# Single swaps in a nanobody against a bacterial zinc ribbon protein

The target was a bacterial C4-type zinc ribbon domain-containing protein.

Target sequence: MVEGESDERKKSREEVEIINEIKQIDELLSRFERILEELSENGLPEEEVEMILQELRDISSGKENLVTRIRRQIRNLYERFYERYRESAITTINADGFCQACFVRATPRQVADIKTGRKLVFCESCGRILIWRGEDNEKD

Starting nanobody binder, numbered sequentially along the chain: QLQLVESGGGLVQAGGSMRLSCAASRNIADYNVGWHRQAPGKQRELVAKIEYRITEYADSVKGRFTISRDNTKNTVYLQMNSLKVEDTAVYYCAAGNESQGKVYWGQGTQVTVSS

Modelled complex:
């Protein structure tokens, strides 16, 4: 029972969990950024703009604590993708194994690793970190 | 259920232009959209996509193809210029929304480029 995981496998699972939390935060940041864009087109008062910007800074600061807990190589990759893709820097696969960023299918081995959260997997087409967030219950 | 229907394919001379359209059965403004293609005997490959505000292209078509969409018509376009014989393939429209987790595909439209 207790012999089921090595220290390295525990670290990999923890890293997957951190990546999932970062994705949720990135989605929140994206929603605030879109709200700010919509309001700025209508001449939003400076005080309201500053309040929204402060919320974004606070959320970003909280994310940084998580980002420092993942391996440096993965952190550097994530940060490069975040600059370009924002909330899509980390992306999901669907139940059928398709990367939701590029719609290319992951291999069956990769899908198994992603769905179990056993280790980090990268899309072979677009290079993004792949996670699983759904249930295997899509029906036609 | 989202349906996607491609149109606009056909026969064209090398160096020519063609525009593909992909009509969606409902609003897809919040969807990532893309065009893939499959040449005979090859695997389906990504050609172009729109992800939120970012457009991306396969290296083989960059500078020649342009993806766009009209959300008021629920339609995605692929403008193909300077066509080459190697662009010959069945072109498929794809759409997906990460929160729903399903990728929808059209039936495909044949593009044939003759020399």
């Amino acid at each position: 029972m207790v012999e089921g995981e090595s220290d390295e496998r525990k670290k990999s699972r923890e890293e997957v969990e951190i990546i999932n939390e970062i994705k949720q935060i990135d989605e929140l940041l994206s929603r605030f950024e879109r709200i700010l864009e919509e309001l700025s087109e209508n001449g939003l008062p400076e005080e309201e703009v500053e309040m929204i910007l402060q919320e974004l800074r606070d959320i970003s600061s909280g994310k940084e604590n998580l980002v420092t807990r993942i391996r440096r190589q993965i952190r550097n990759l994530y940060e490069r993708f975040y600059e370009r893709y924002r909330e899509s820097a980390i992306t999901t696969i669907n139940a059928d194994g398709f990367c939701q960023a590029c719609f290319v299918r992951a291999t069956p081995r990769q899908v198994a690793d992603i769905k179990t959260g056993r280790k980090l997997v990268f899309c072979e087409s677009c290079g993004r970190i792949l996670i699983w967030r759904g249930e295997d219950n899509e029906k036609d | 259920q989202l349906q996607l229907v491609e149109s606009g394919g056909g026969l064209v001379q090398a160096g020519g232009s063609m525009r593909l359209s992909c009509a969606a059965s409902r609003n897809i403004a919040d969807y990532n959209v893309g065009w893939h293609r499959q040449a005979p005997g090859k695997q389906r490959e990504l050609v172009a996509k729109i992800e939120y505000r970012i457009t991306e292209y396969a290296d083989s078509v960059k500078g020649r193809f342009t993806i766009s969409r009209d959300n008021t018509k629920n339609t995605v376009y692929l403008q193909m210029n300077s066509l080459k014989v190697e662009d010959t393939a069945v072109y498929y429209c794809a759409a997906g929304n990460e929160s729903q987790g399903k990728v929808y595909w059209g039936q495909g439209t044949q593009v044939t480029v003759s020399s």

All structures described here, and all gains, losses and neutral effects, were computed rather than measured.

Round 1. The binder's Glu98, in CDR3, was swapped to Leu. The glutamate had formed a salt bridge with target Lys23, hydrogen-bonded to Thr91 and Thr92, and rested against Gln100, with the like-charged Glu27 nearby. With this swap, the binder was expected to bind far less tightly, so the starting design remained the template for further swaps. No reliable pose emerged, probably because leucine could make none of those polar bonds.

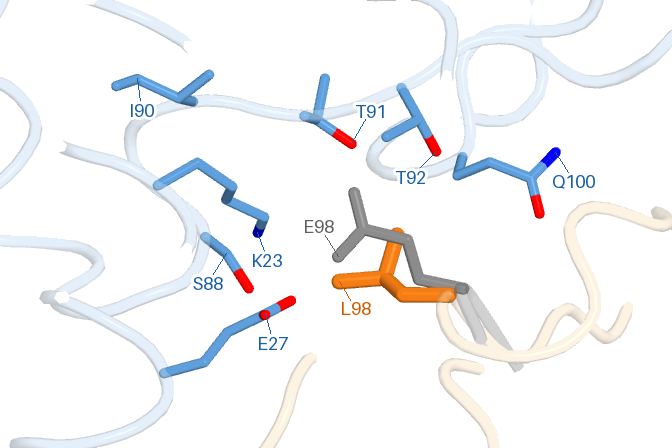
Glu98 to Leu, with the old side chain gray, the new one orange, and target residues including Lys23, Thr91 and Thr92 blue. Each close-up shows one of several predicted models, with close polar atoms joined by dashes; the description keeps to bonds found in a majority of the models.

Round 2. Binder Asn32, in CDR1, had only grazed target Gln100 and Phe103, and was swapped to Trp. The change seemed to hurt predicted binding badly. The variant could not be placed with confidence, perhaps because so large a ring had no room there.

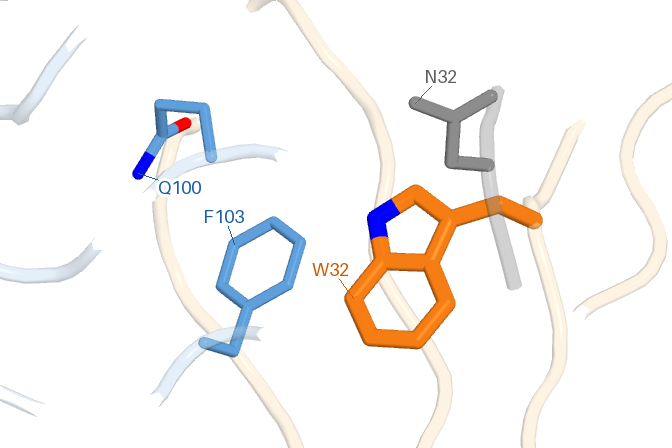
Asn32 to Trp, beside target Gln100 and Phe103.

Round 3. Binder Glu98, the partner of target Lys23, Thr91 and Thr92, was swapped to Ala. The computed effect on binding was strongly unfavorable. Again no dependable pose was found. Since alanine is small, lost polar bonds seemed a likelier cause than crowding.

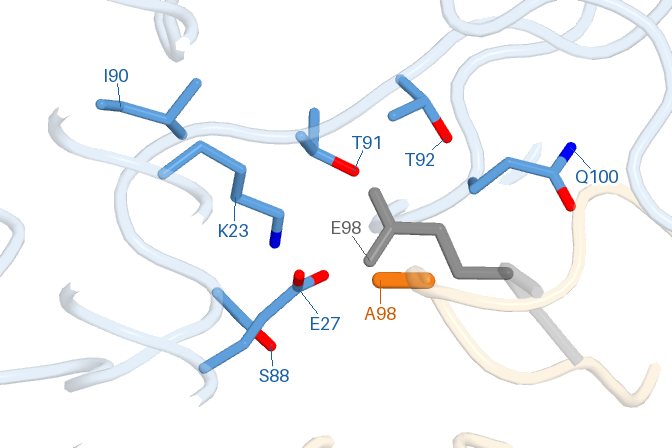
Glu98 to Ala, with target Lys23, Thr91, Thr92 and Gln100.

Round 4. Binder Ile54, in CDR2, had lain against Arg84 and Tyr85 on a target helix, and was swapped to Val. The binder's modelled hold was essentially unchanged, and the template stayed. Valine touched the same residues, suggesting that isoleucine's extra carbon was dispensable.

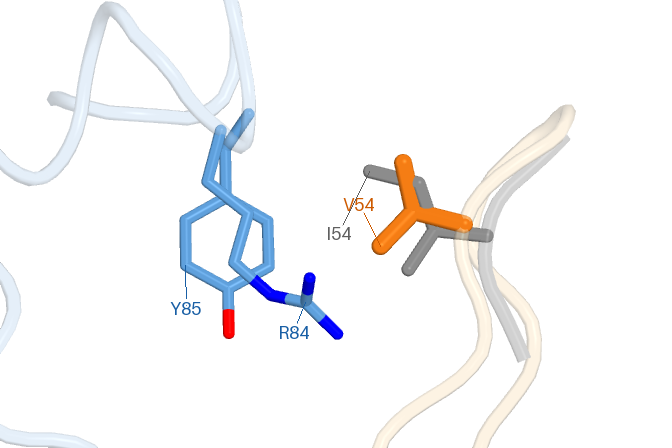
Ile54 to Val, beside target Arg84 and Tyr85.

Round 5. Binder Asn97, in CDR3, had brushed target Gln100, and was swapped to Asp. Set against the template, the variant was about equal in predicted binding and was not kept. Aspartate made the same faint contact, so its charge apparently mattered little.

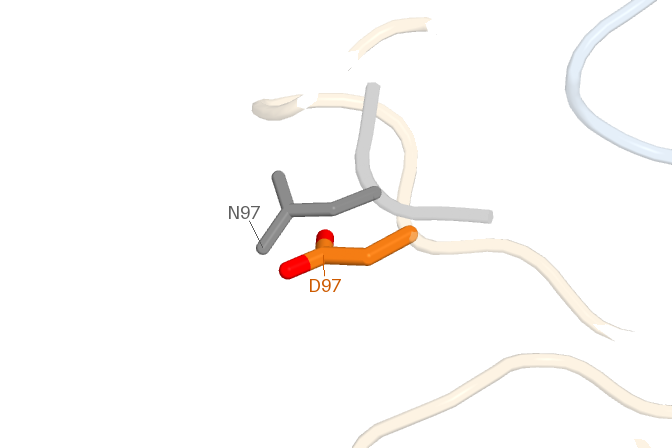
Asn97 to Asp, with no target residue near enough to be drawn.

Round 6. Binder Val103, in CDR3, had sat against target Phe98 and Phe103, and was swapped to Ile. The variant was predicted to gain affinity and became the template. Isoleucine met the same aromatic rings, and its larger nonpolar side chain probably filled the space beside them more completely.

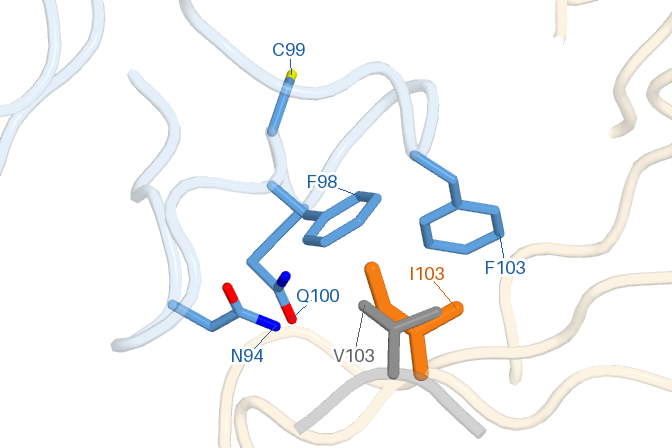
Val103 to Ile, with target residues including Phe98 and Phe103.

Round 7. Binder Glu98, still bonded to target Lys23 and the strand carrying Thr91 and Thr92, was swapped to Asn. With this swap, the binder was expected to bind much less tightly. Asparagine merely skimmed target Ser88 and Gln100. Polarity alone appeared insufficient, although the swap did not separate loss of charge from loss of reach.

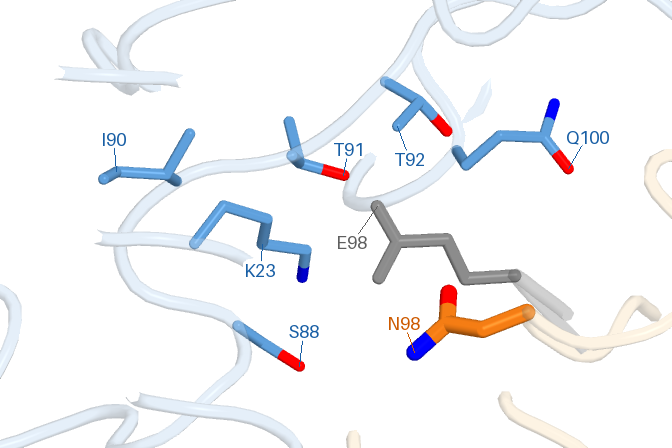
Glu98 to Asn, with target Lys23, Ser88, Thr92 and Gln100.

Round 8. Binder Ile54, which leaned on target Arg84 and Tyr85, was swapped to Glu. The change seemed to do great harm to predicted binding. No convincing pose remained. Although a neighboring arginine might seem to invite an acid, this position probably needed nonpolar contact with the arginine's stem and the tyrosine's ring.

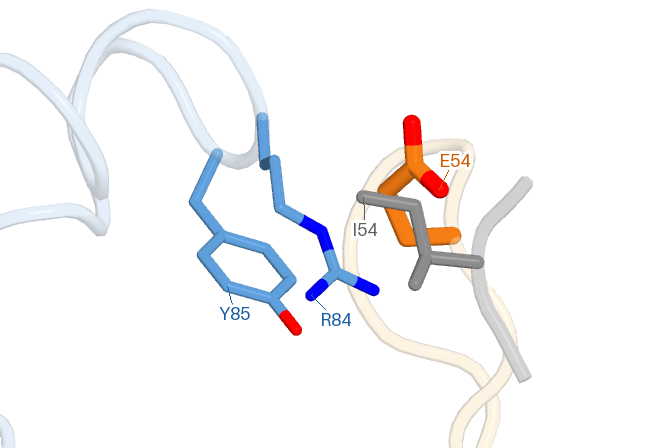
Ile54 to Glu, beside target Arg84 and Tyr85.

Round 9. Binder Gly101, in CDR3, had hydrogen-bonded through its backbone to target Asn94, and was swapped to Ala. The computed effect on binding was unfavorable. Only slight contact with target Asn94 and Gln100 was left, although binder Lys49 gained a hydrogen bond to the backbone of target Ala101. Glycine may have allowed a loop shape that a methyl group disturbed.

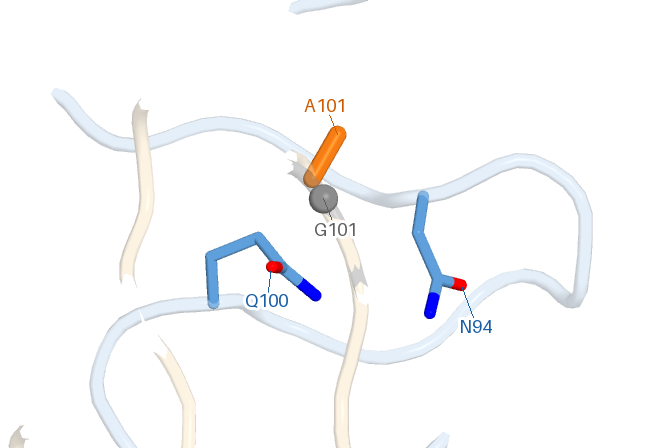
Gly101 to Ala, beside target Asn94 and Gln100.

Round 10. Binder Ile54, the neighbor of target Arg84 and Tyr85, was swapped to Gln. In this variant, the binder's modelled hold was far weaker. Its placement was uncertain too. Because glutamine is neutral, polarity seemed to explain both this result and the glutamate one better than charge did.

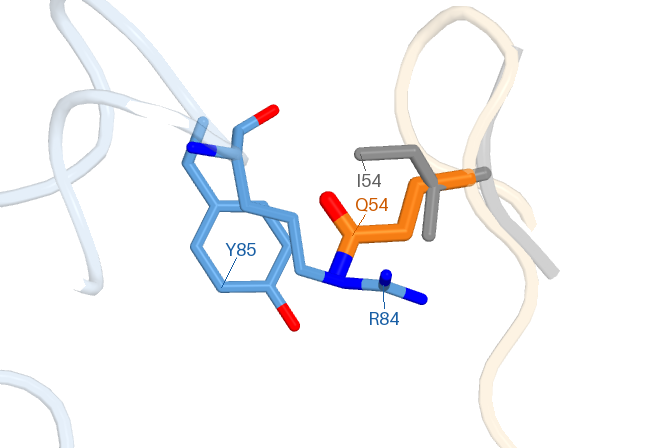
Ile54 to Gln, laid onto the earlier design's pose, with target Arg84 and Tyr85.

Round 11. Binder Glu56, in CDR2, was swapped to Asn. It had formed a salt bridge with target Arg84 while touching and hydrogen-bonding to Tyr85. Against the template, predicted binding was far inferior. Asparagine kept the hydrogen bond but lost the salt bridge, the likely main cost. Binder Glu51 also lost its bond to target Ser88 and settled against target Ala101.

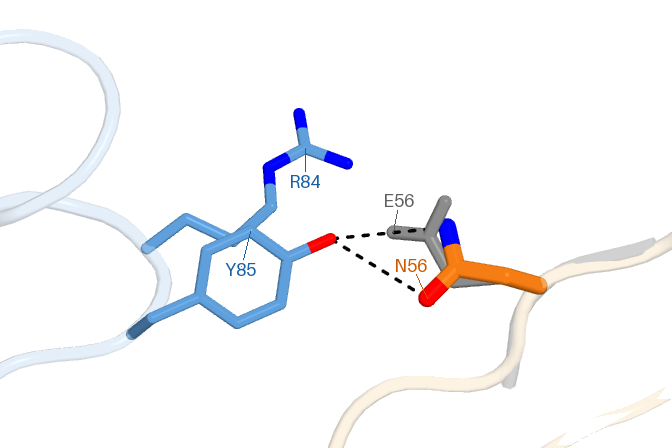
Glu56 to Asn, beside target Arg84 and Tyr85.

Round 12. Binder Glu56, paired with target Arg84 and Tyr85, was swapped to Trp. The variant was predicted to lose a great deal of affinity. Tryptophan scarcely engaged either residue, though the backbone of binder Thr55 gained a hydrogen bond to Arg84. Bulk was apparently no substitute for negative charge.

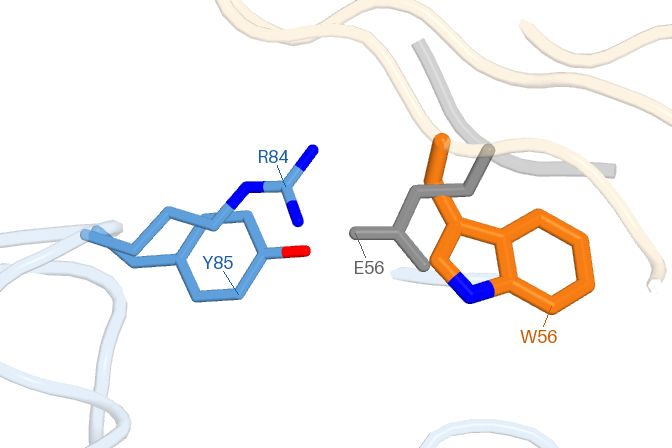
Glu56 to Trp, beside target Arg84 and Tyr85.

Round 13. Binder Ala95, in CDR3, had made only glancing contact with target Phe103, and was swapped to Asn. With this swap, the binder was expected to bind less tightly. Asparagine touched Phe103 just as lightly, so the contacts did not explain the loss.

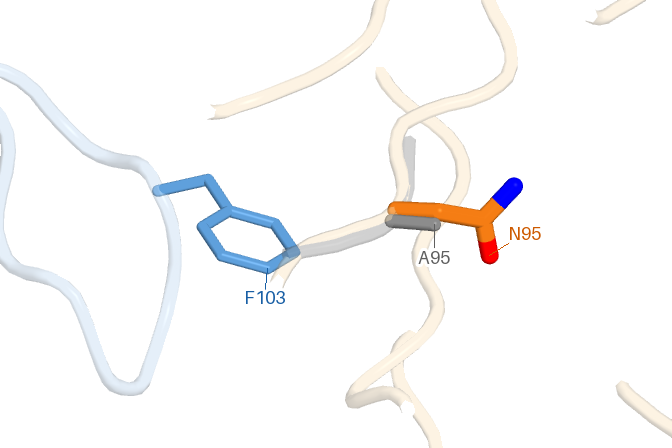
Ala95 to Asn, beside target Phe103.

Round 14. Binder Glu56, with its salt bridge to target Arg84 and hydrogen bond to Tyr85, was swapped to Asp. The change seemed to help predicted binding, and it joined Ile103 in the template. Aspartate preserved those contacts, while binder Thr55 gained a backbone hydrogen bond to Arg84 and binder Tyr52 met target Arg34. The shorter acid may have drawn the loop closer while keeping the charge that asparagine and tryptophan lacked.

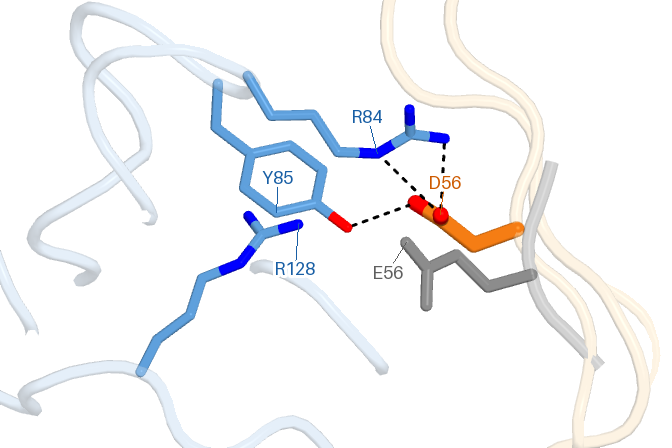
Glu56 to Asp, with target Arg84, Tyr85 and Arg128.

Round 15. Binder Lys49, in CDR2, had rested on target Cys102 near the similarly charged Arg128, and was swapped to Met. The binder's modelled hold was stronger, and this variant became the template. Methionine contacted target Cys102 and Phe103. Binder Asn32 gained a hydrogen bond to the backbone of target Ala101, while binder Tyr52 left target Arg34. Less repulsion and more nonpolar contact probably both contributed.

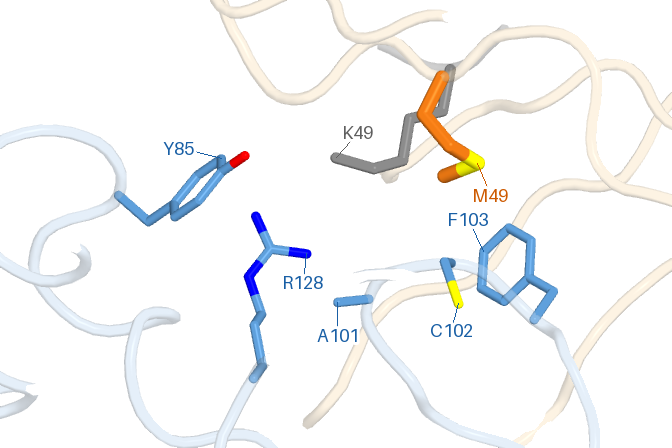
Lys49 to Met, with target residues including Cys102, Phe103 and Arg128.

Round 16. Binder Asp30, in CDR1, had no lasting contact with the target, and was swapped to Tyr. Its predicted binding was indistinguishable from the template's, and the swap was not kept. Tyrosine reached target Arg34, but that contact apparently added little.

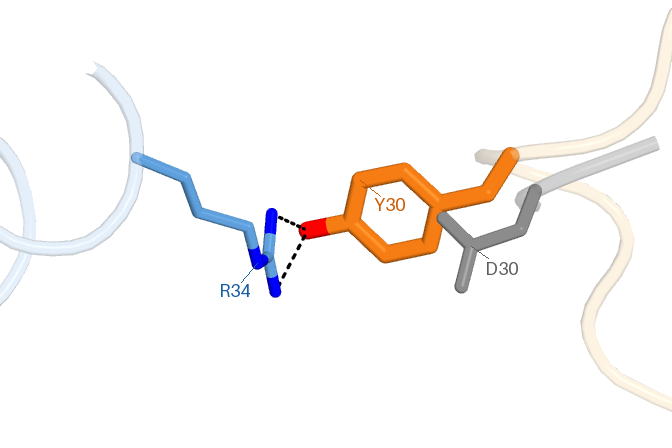
Asp30 to Tyr, beside target Arg34.

Round 17. Binder Lys102, in CDR3, had just reached target Gln100, and was swapped to Arg. The variant was predicted to keep roughly the affinity of the template, which stayed in place. Arginine lay against target Asp140, a chain end perhaps too mobile to offer much grip.

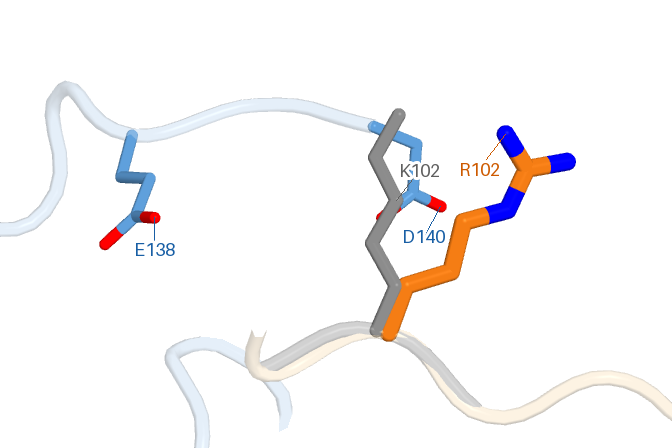
Lys102 to Arg, beside target Glu138 and Asp140.

Round 18. Binder Gly96, in CDR3, had lightly touched target Phe103, and was swapped to Trp. The variant was expected to bind far less tightly and was not kept. Tryptophan covered target Ala101, Cys102 and Phe103 and hydrogen-bonded to the Ala101 backbone, while binder Glu98 gained bonds to target Ser88 and Thr91. However, the pose shifted: binder Asn32 and His36 came off Phe103, and Asn32 lost its bond to Ala101. The ring probably displaced a better arrangement than it created.

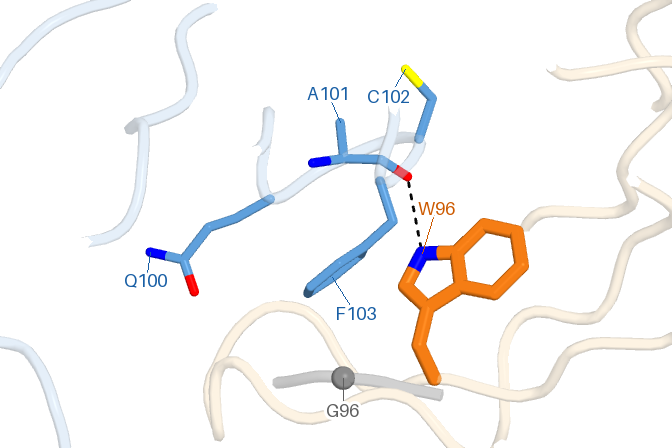
Gly96 to Trp, with target Gln100, Ala101, Cys102 and Phe103.

The best design combined Val103 to Ile, Glu56 to Asp and Lys49 to Met. It was predicted to bind far better than the starting design, with a confidently modelled interface.

Final sequence: QLQLVESGGGLVQAGGSMRLSCAASRNIADYNVGWHRQAPGKQRELVAMIEYRITDYADSVKGRFTISRDNTKNTVYLQMNSLKVEDTAVYYCAAGNESQGKIYWGQGTQVTVSS

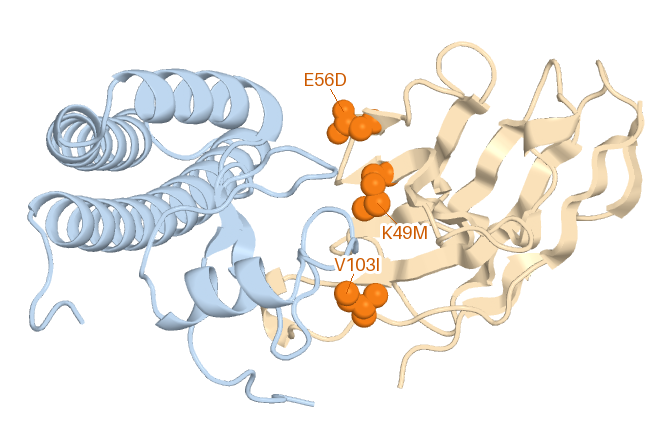
The whole final complex, with the target pale blue, the binder pale orange, and side chains that differ from the start as orange spheres.

The predictions favored nonpolar side chains around target Phe98, Cys102 and Phe103, notably binder Ile103 and Met49. Binder Asn32, His36 and Ala94 also lined Phe103, with Asn32 and His36 hydrogen-bonding to the target backbone. At target Arg84 and Tyr85, the predictions favored a branched nonpolar residue at binder position 54 and an acid, preferably aspartate, at 56. Binder Glu98 suited target Lys23 and Thr92 far better than any replacement tried, and binder Gly101 preserved the bond to target Asn94. Binder Glu51 paired with target Ser88 and Arg128 but was never varied.

On the binder, the predictions disfavored removing the acids at 56 or 98, polar residues at 54, lysine at 49, tryptophan at 32 or 96, and the modest enlargements tried at 95 and 101. Swaps at 30, 97 and 102 made little difference. The predicted gains all came from refining positions that already lay against the target.